# Side-chain edits in a minibinder against a retrotransposon gag domain-containing protein

Target, a retrotransposon gag domain-containing protein from the gambiae species complex (possibly a single domain): MMSSGTLCELLRKQYSPQVAVFRERTVFYNARQEPGESVTVWYGRLKKLSVDCRFGENLEAILLDKFVTGLRSGMIMDRLCEENEGLTLELALELAVNKECALKSEVAGAGAGLC

Starting minibinder, 65 residues: MSEKDKKLLKIAKEFSKHAKKAQELEDEYVKNLGNAALQGKLQEAMAKMMEAGIKLEDEFDKVAN

Structure prediction before any mutation:
């Protein structure tokens, strides 16, 4: 009775939305901060990747965790890990930006002081 | 049911199995934030689910054409 085209159409309608959402989630979960990528650019890239992931009520929590765990190992990540409990996305962004700025100032100041 | 139909259903079932596993791991991950091992398991499950999803979309295209 049912042709292959009809069955295919039914299954495509049922499964293609899931495939699309999980494709976007795969890209999101695989992302990591690139060498030379500022924490602000990293966050912006994560936000963009999350747009079609349909995380729903979990969005902020997942963004926070991925923002922190996807950072390159170093002093910025270490600073955020000191705040594990109670850390919000807003605070994590503020601390990361401030730490990044402080580290860049230390390098510039040290170089100037040594010259 | 045709052999093409049987193949399509098998691939859809395979995708559904991997998608279910990935969703279960994501639910657990959200409850256990900061767990690097769990995030790694989730990434692996997403990769397997994506591979199965590619197969499913490819099979849809073969049947439709």
């Amino acid at each position: 009775m049912m042709s292959s085209g009809t069955l295919c159409e039914l299954l495509r309608k049922q499964y293609s939305p899931q495939v699309a959402v999980f494709r976007e989630r795969t890209v999101f979960y695989n992302a990591r901060q690139e060498p030379g990528e500022s924490v602000t650019v990293w966050y912006g890239r994560l936000k963009k990747l999350s747009v079609d992931c349909r995380f729903g009520e979990n969005l902020e929590a997942i963004l926070l965790d991925k923002f922190v765990t996807g950072l390159r190992s170093g002093m910025i990540m270490d600073r955020l890990c000191e705040e594990n409990e109670g850390l919000t996305l807003e605070l994590a962004l503020e601390l990361a930006v401030n730490k990044e700025c402080a580290l860049k100032s230390e390098v510039a100041g040290a170089g100037a002081g040594l010259c | 049911m045709s052999e093409k139909d049987k193949k399509l259903l098998k691939i859809a079932k395979e995708f559904s199995k991997h998608a279910k596993k990935a969703q279960e791991l994501e639910d657990e991950y959200v409850k256990n934030l900061g767990n690097a091992a769990l995030q790694g398991k989730l990434q692996e499950a997403m990769a397997k689910m994506m591979e199965a999803g590619i197969k499913l979309e490819d099979e849809f295209d073969k049947v439709a054409n």

The site was largely helical. Target L7, C8, L11 and R12 formed one end, Y15, V19, F22 and Y29 made a mostly hydrophobic middle flanked by R23 and R25, and N58, A61, I62 and D65 formed the other end. The binder laid two helices across this surface.

All structures and effects on binding were computed, and are plausible estimates rather than measurements. Each variant was made from, and compared with, the best design so far, called the incumbent. Below, residues belong to the binder unless assigned to the target.

## The central face from target Y15 to Y29

Computationally, the variant carrying F15Y/V30I/M46H bound less favorably than the starting design, which remained the incumbent. In helix 1, Y15 added a hydrogen bond to the backbone of target V19, and I30 kept valine's partners, target N58 and I62. In helix 2, H46 retained methionine's contacts and hydrogen-bonded to target T26. The added bonds brought no net benefit, although no single edit could be blamed.

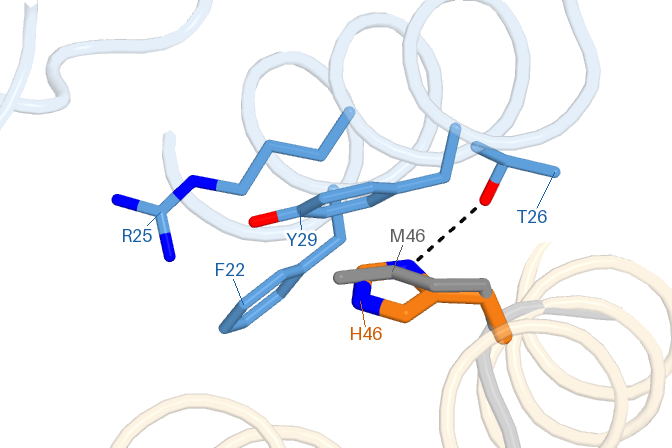
M46H, with the old side chain in gray, the new one in orange, and target F22, R25, T26 and Y29 in blue. Each close-up shows one of several predicted models, with close polar atoms joined by dashes; only those that persist from model to model count as bonds in the text.

Once E26G was introduced, the predicted interaction weakened. E26 had formed a salt bridge with target R25, hydrogen-bonded to target Y29 and rested against target F55, whereas glycine held no lasting contact. Losing these interactions, and perhaps some stability in helix 1, probably accounted for the decline.

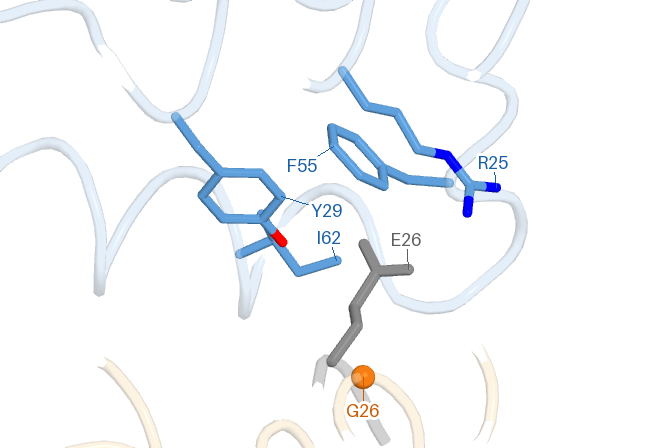
E26G beside target R25, Y29, F55 and I62.

## The edge at target S4 and L7

By prediction, D5A was a gain for binding, and it was carried forward. D5, early in helix 1, had hydrogen-bonded to target S4 and lain against target S4 and L7, both of which alanine only grazed. The local contacts did not explain the gain, though distant E26 and D27 acquired hydrogen bonds to target N58.

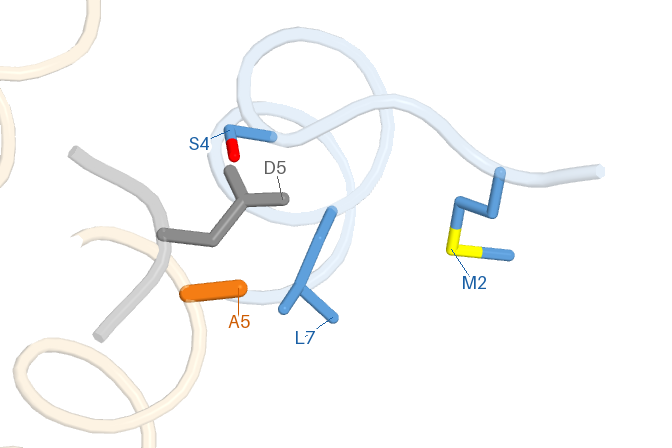
D5A near target M2, S4 and L7.

## The surface from target R12 to R23

In the model, S16D/A36F/E57Y compared unfavorably with the incumbent and was set aside. D16 turned a marginal contact with target Y15 into packing and a hydrogen bond, F36 newly reached target T69, and Y57 added target S16 to the existing contact with target V19. Elsewhere, hydrogen bonds to target R25 and Y29 disappeared.

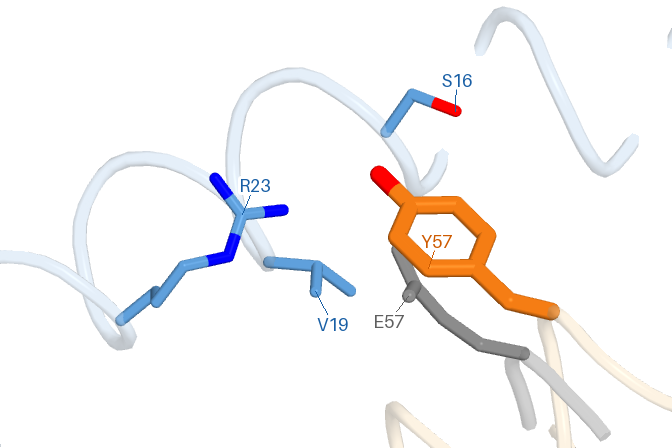
E57Y from the triple variant, with target S16, V19 and R23.

With E57Y introduced alone, the computed interaction weakened. Tyrosine lay against target V19 as glutamate had, but D61, a turn along helix 2, lost its salt bridge to target R12, and F60 left target C8. The bulky ring may have disturbed the seating of this helix end.

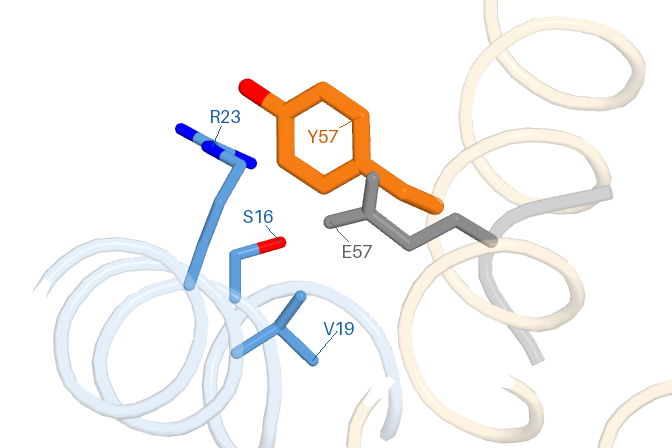
E57Y alone, facing target S16, V19 and R23.

F60Y amounted to a large loss for predicted binding. Both rings sat against target C8, L11 and R12, and tyrosine hydrogen-bonded to the backbone of the latter two. Burying a hydroxyl there may have cost more in lost hydration than the bonds repaid.

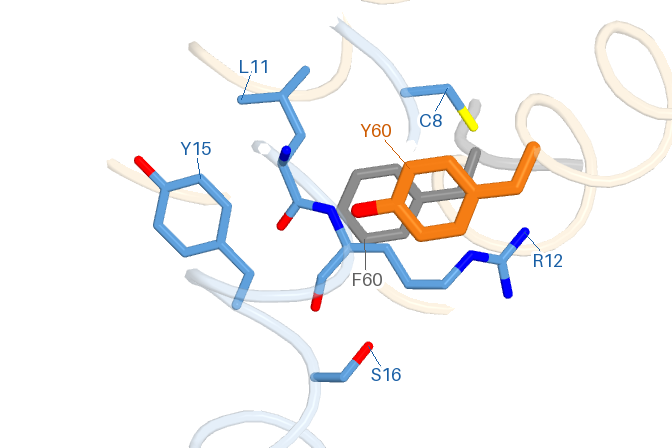
F60Y among target C8, L11, R12, Y15 and S16.

## Helix 2 and the ring of target Y29

The variant carrying Q43F/E57Y/D58E was computed to bind less well than the incumbent. F43 settled on target Y29, where Q43 had no persistent contact in the incumbent, Y57 touched target R23 as well as V19, and position 58 stayed unengaged. The salt bridge from D61 to target R12 was again lost, suggesting the same liability as with E57Y alone.

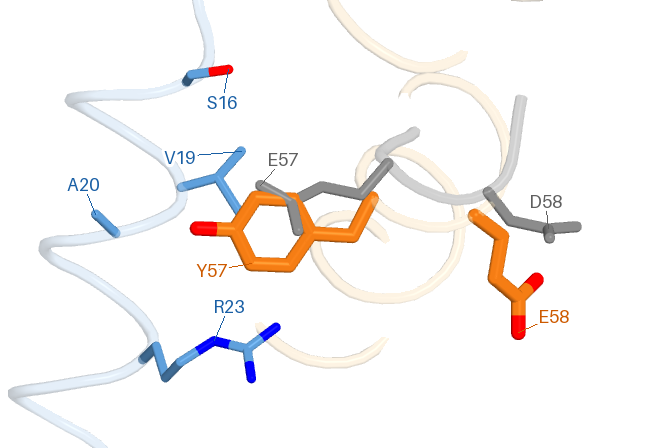
E57Y and D58E, with target S16, V19, A20 and R23.

Once A5D/Q43F/N65D was introduced, the modelled interaction strengthened, and this variant became the incumbent. The restored D5 regained its hydrogen bond to target S4, F43 again met target Y29, and position 65 made no stable contact before or after. Aromatic packing by F43 was a plausible source of the gain, since alanine had earlier been preferred at position 5, but no variant isolated it.

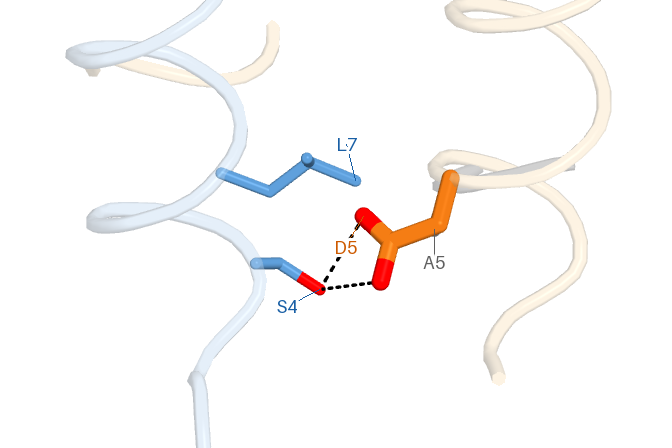
A5D next to target S4 and L7.

M46E registered as a loss for predicted binding. Methionine had lain against target R25 and Y29, whereas glutamate only brushed the tyrosine and formed no salt bridge with the arginine. A flexible, nonpolar side chain appeared to suit this surface better, consistent with the earlier variant containing M46H.

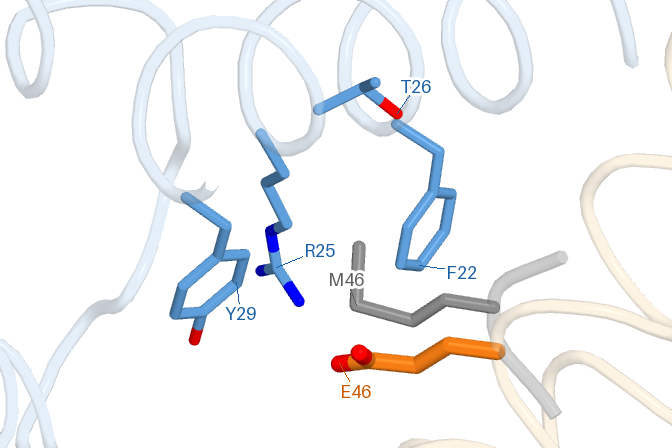
M46E opposite target F22, R25, T26 and Y29.

## Helix 1 against target I62 and Y15

Computationally, the V30Y variant bound far less favorably than the incumbent. Valine had nestled among target N58, A61 and I62, but tyrosine kept only the last, and E26 lost its hydrogen bond to target N58. The ring was probably too large for this spot.

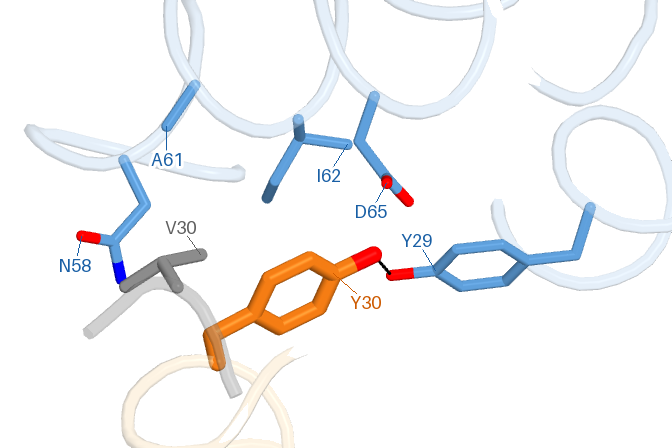
V30Y with target Y29, N58, A61, I62 and D65.

When F15Y was introduced alone, the predicted interaction weakened sharply. The ring stayed against target Y15, Q18 and V19 and gained hydrogen bonds to the latter two, while A19 lost contact with target F22 and E26 its bond to target N58. As at position 60, a hydroxyl seemed poorly tolerated on a packed ring, even with bonding partners available.

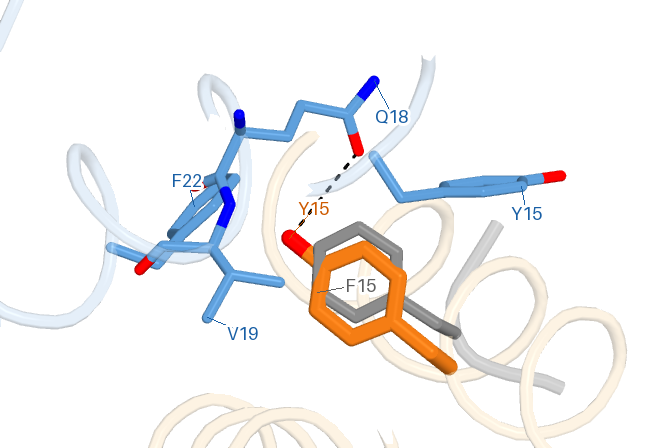
F15Y against target Y15, Q18, V19 and F22.

S16D counted as a gain for modelled binding and was carried forward. Serine in the incumbent already hydrogen-bonded to target Y15, and aspartate kept that bond while adding packing against the same residue. A carboxylate is a good acceptor for a tyrosine hydroxyl, which may explain a benefit that had not been apparent in S16D/A36F/E57Y.

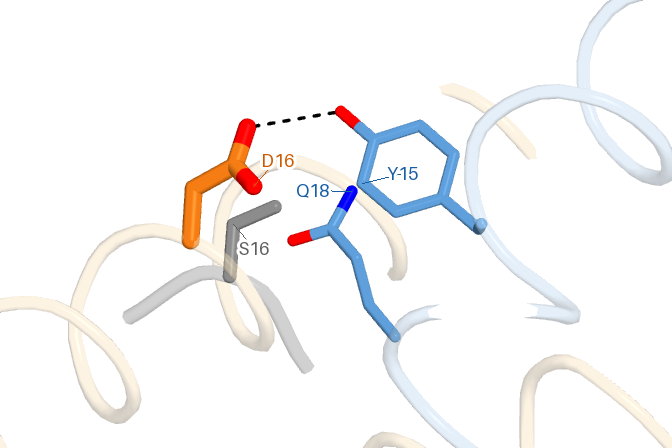
S16D beside target Y15 and Q18.

## The patch from target N58 to D65

The Q39V variant was predicted to bind much less well than the incumbent. Glutamine had only skimmed target D65, and valine made no sustained contact, a difference too small to explain the result. Valine's low helix propensity may have unsettled the early part of helix 2.

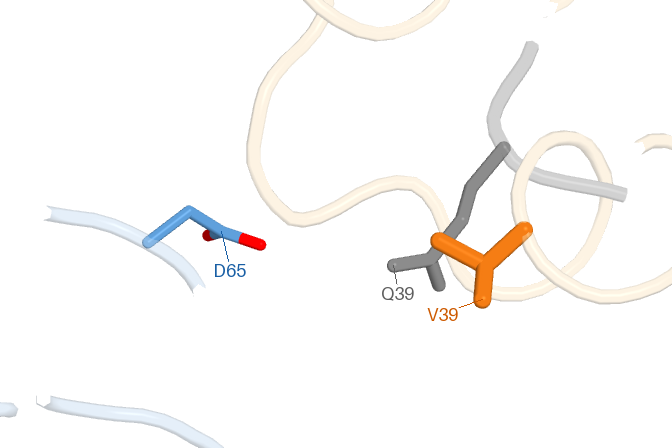
Q39V near target D65.

With V30K in place, the computed interaction weakened greatly. Lysine formed a salt bridge with target E57 and still touched target N58, but gave up valine's packing against target A61 and I62. Together with V30Y, this suggested that a compact hydrophobic fit mattered more here than reach or charge pairing.

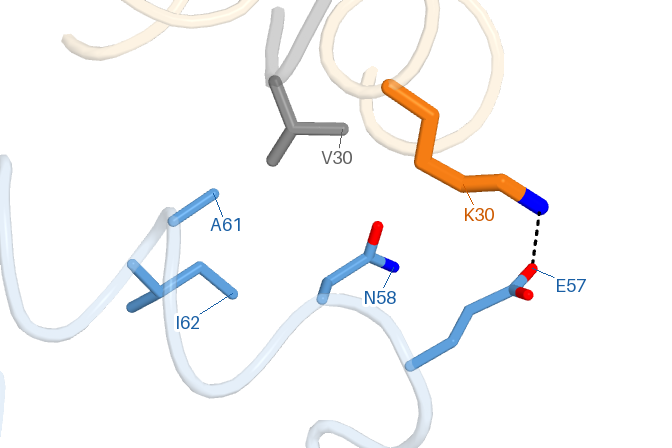
V30K with target E57, N58, A61 and I62.

## The target arginines R12 and R23

D61N was essentially neutral for predicted binding, and the incumbent was retained. The salt bridge to target R12 became a hydrogen bond, implying that an uncharged polar partner could suffice.

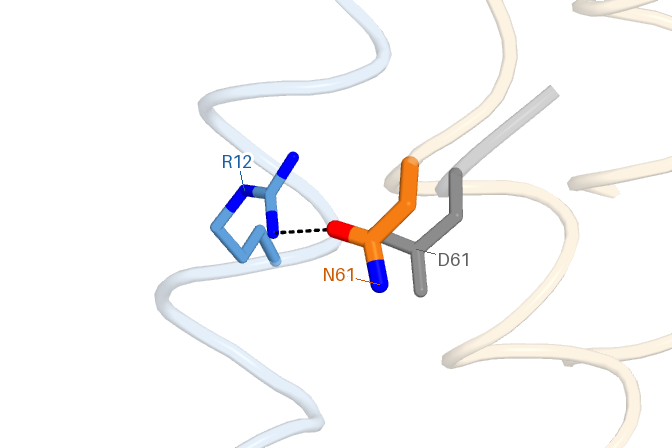
D61N facing target R12.

In the model, the variant carrying A36F/E57Y/D61N bound far less favorably than the incumbent. F36 made only glancing contact with target T69, where alanine had made none, and N61 again replaced a salt bridge with a hydrogen bond. Y57 lost both glutamate's packing against target V19 and the salt bridge it made to target R23 in this incumbent. Removing two acids near target arginines may have compounded the cost, though a role for F36 could not be excluded.

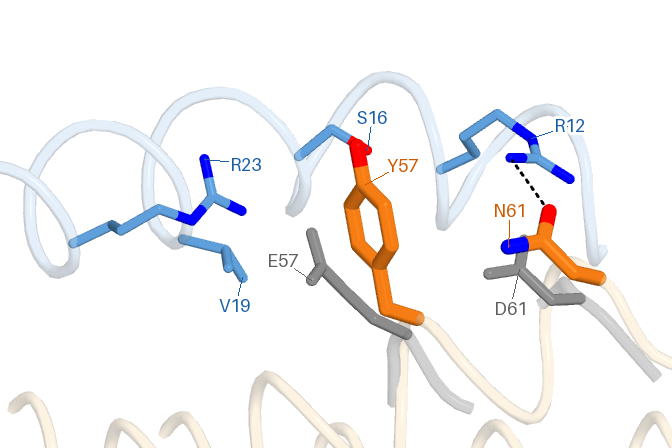
E57Y and D61N, with target R12, S16, V19 and R23.

Once E57Y alone was introduced into this incumbent, the predicted interaction weakened. Tyrosine spread over target S16, V19 and R23 but forfeited the salt bridge to that arginine. Because the edit had also been unfavorable in an incumbent lacking that bridge, the preference probably reflected glutamate's size or general charge complementarity as well.

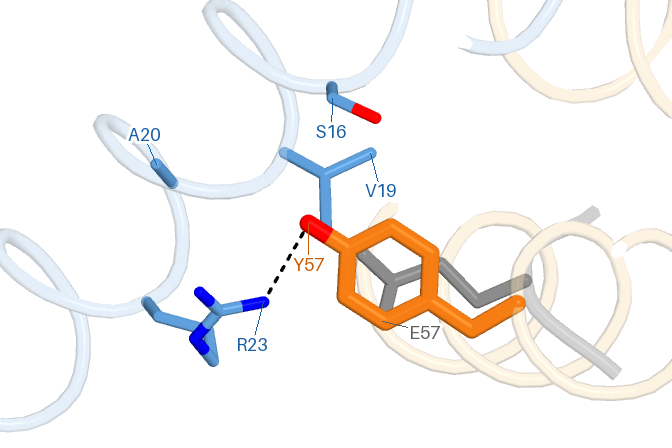
E57Y alongside target S16, V19, A20 and R23.

## The interface as a whole

The best design overall was the incumbent established by S16D: MSEKDKKLLKIAKEFDKHAKKAQELEDEYVKNLGNAALQGKLFEAMAKMMEAGIKLEDEFDKVAD

It differed from the start by S16D/Q43F/N65D, position 5 having returned to aspartate. Its predicted binding was far better than that of the starting design, and its interface was modelled with confidence.

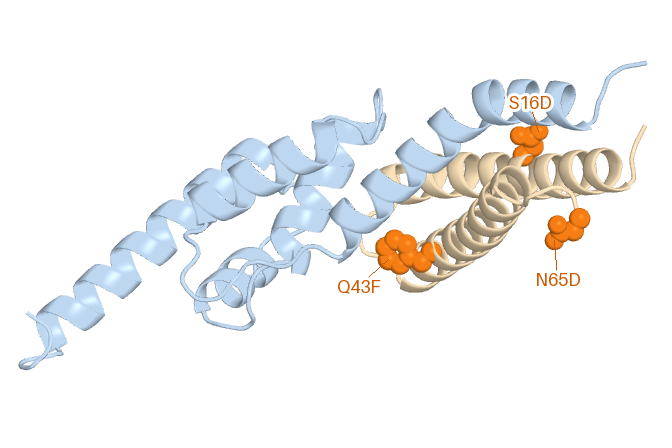
The final complex, with the target in pale blue, the binder in pale orange and the side chains that differ from the start as orange spheres.

The predictions favored a binder with a nonpolar contact face: phenylalanine at 15 and 60 against the target stretch from C8 to V19, compact valine at 30 against target A61 and I62, and methionine at 46 against target Y29, probably helped by phenylalanine at 43. L8, L9, A12, M49, M50 and L56 also lined this face but were never varied.

Around it, they favored acidic side chains at 16, 26 and 57, facing target Y15, R25 and R23 respectively, and glutamine over valine at 39. Either aspartate or asparagine at 61 served target R12. They disfavored tyrosine at 15, 30, 57 and 60, lysine at 30, glutamate at 46 and glycine at 26. At the hydrophobic positions tested, a new hydrogen bond or salt bridge never outweighed the original nonpolar fit.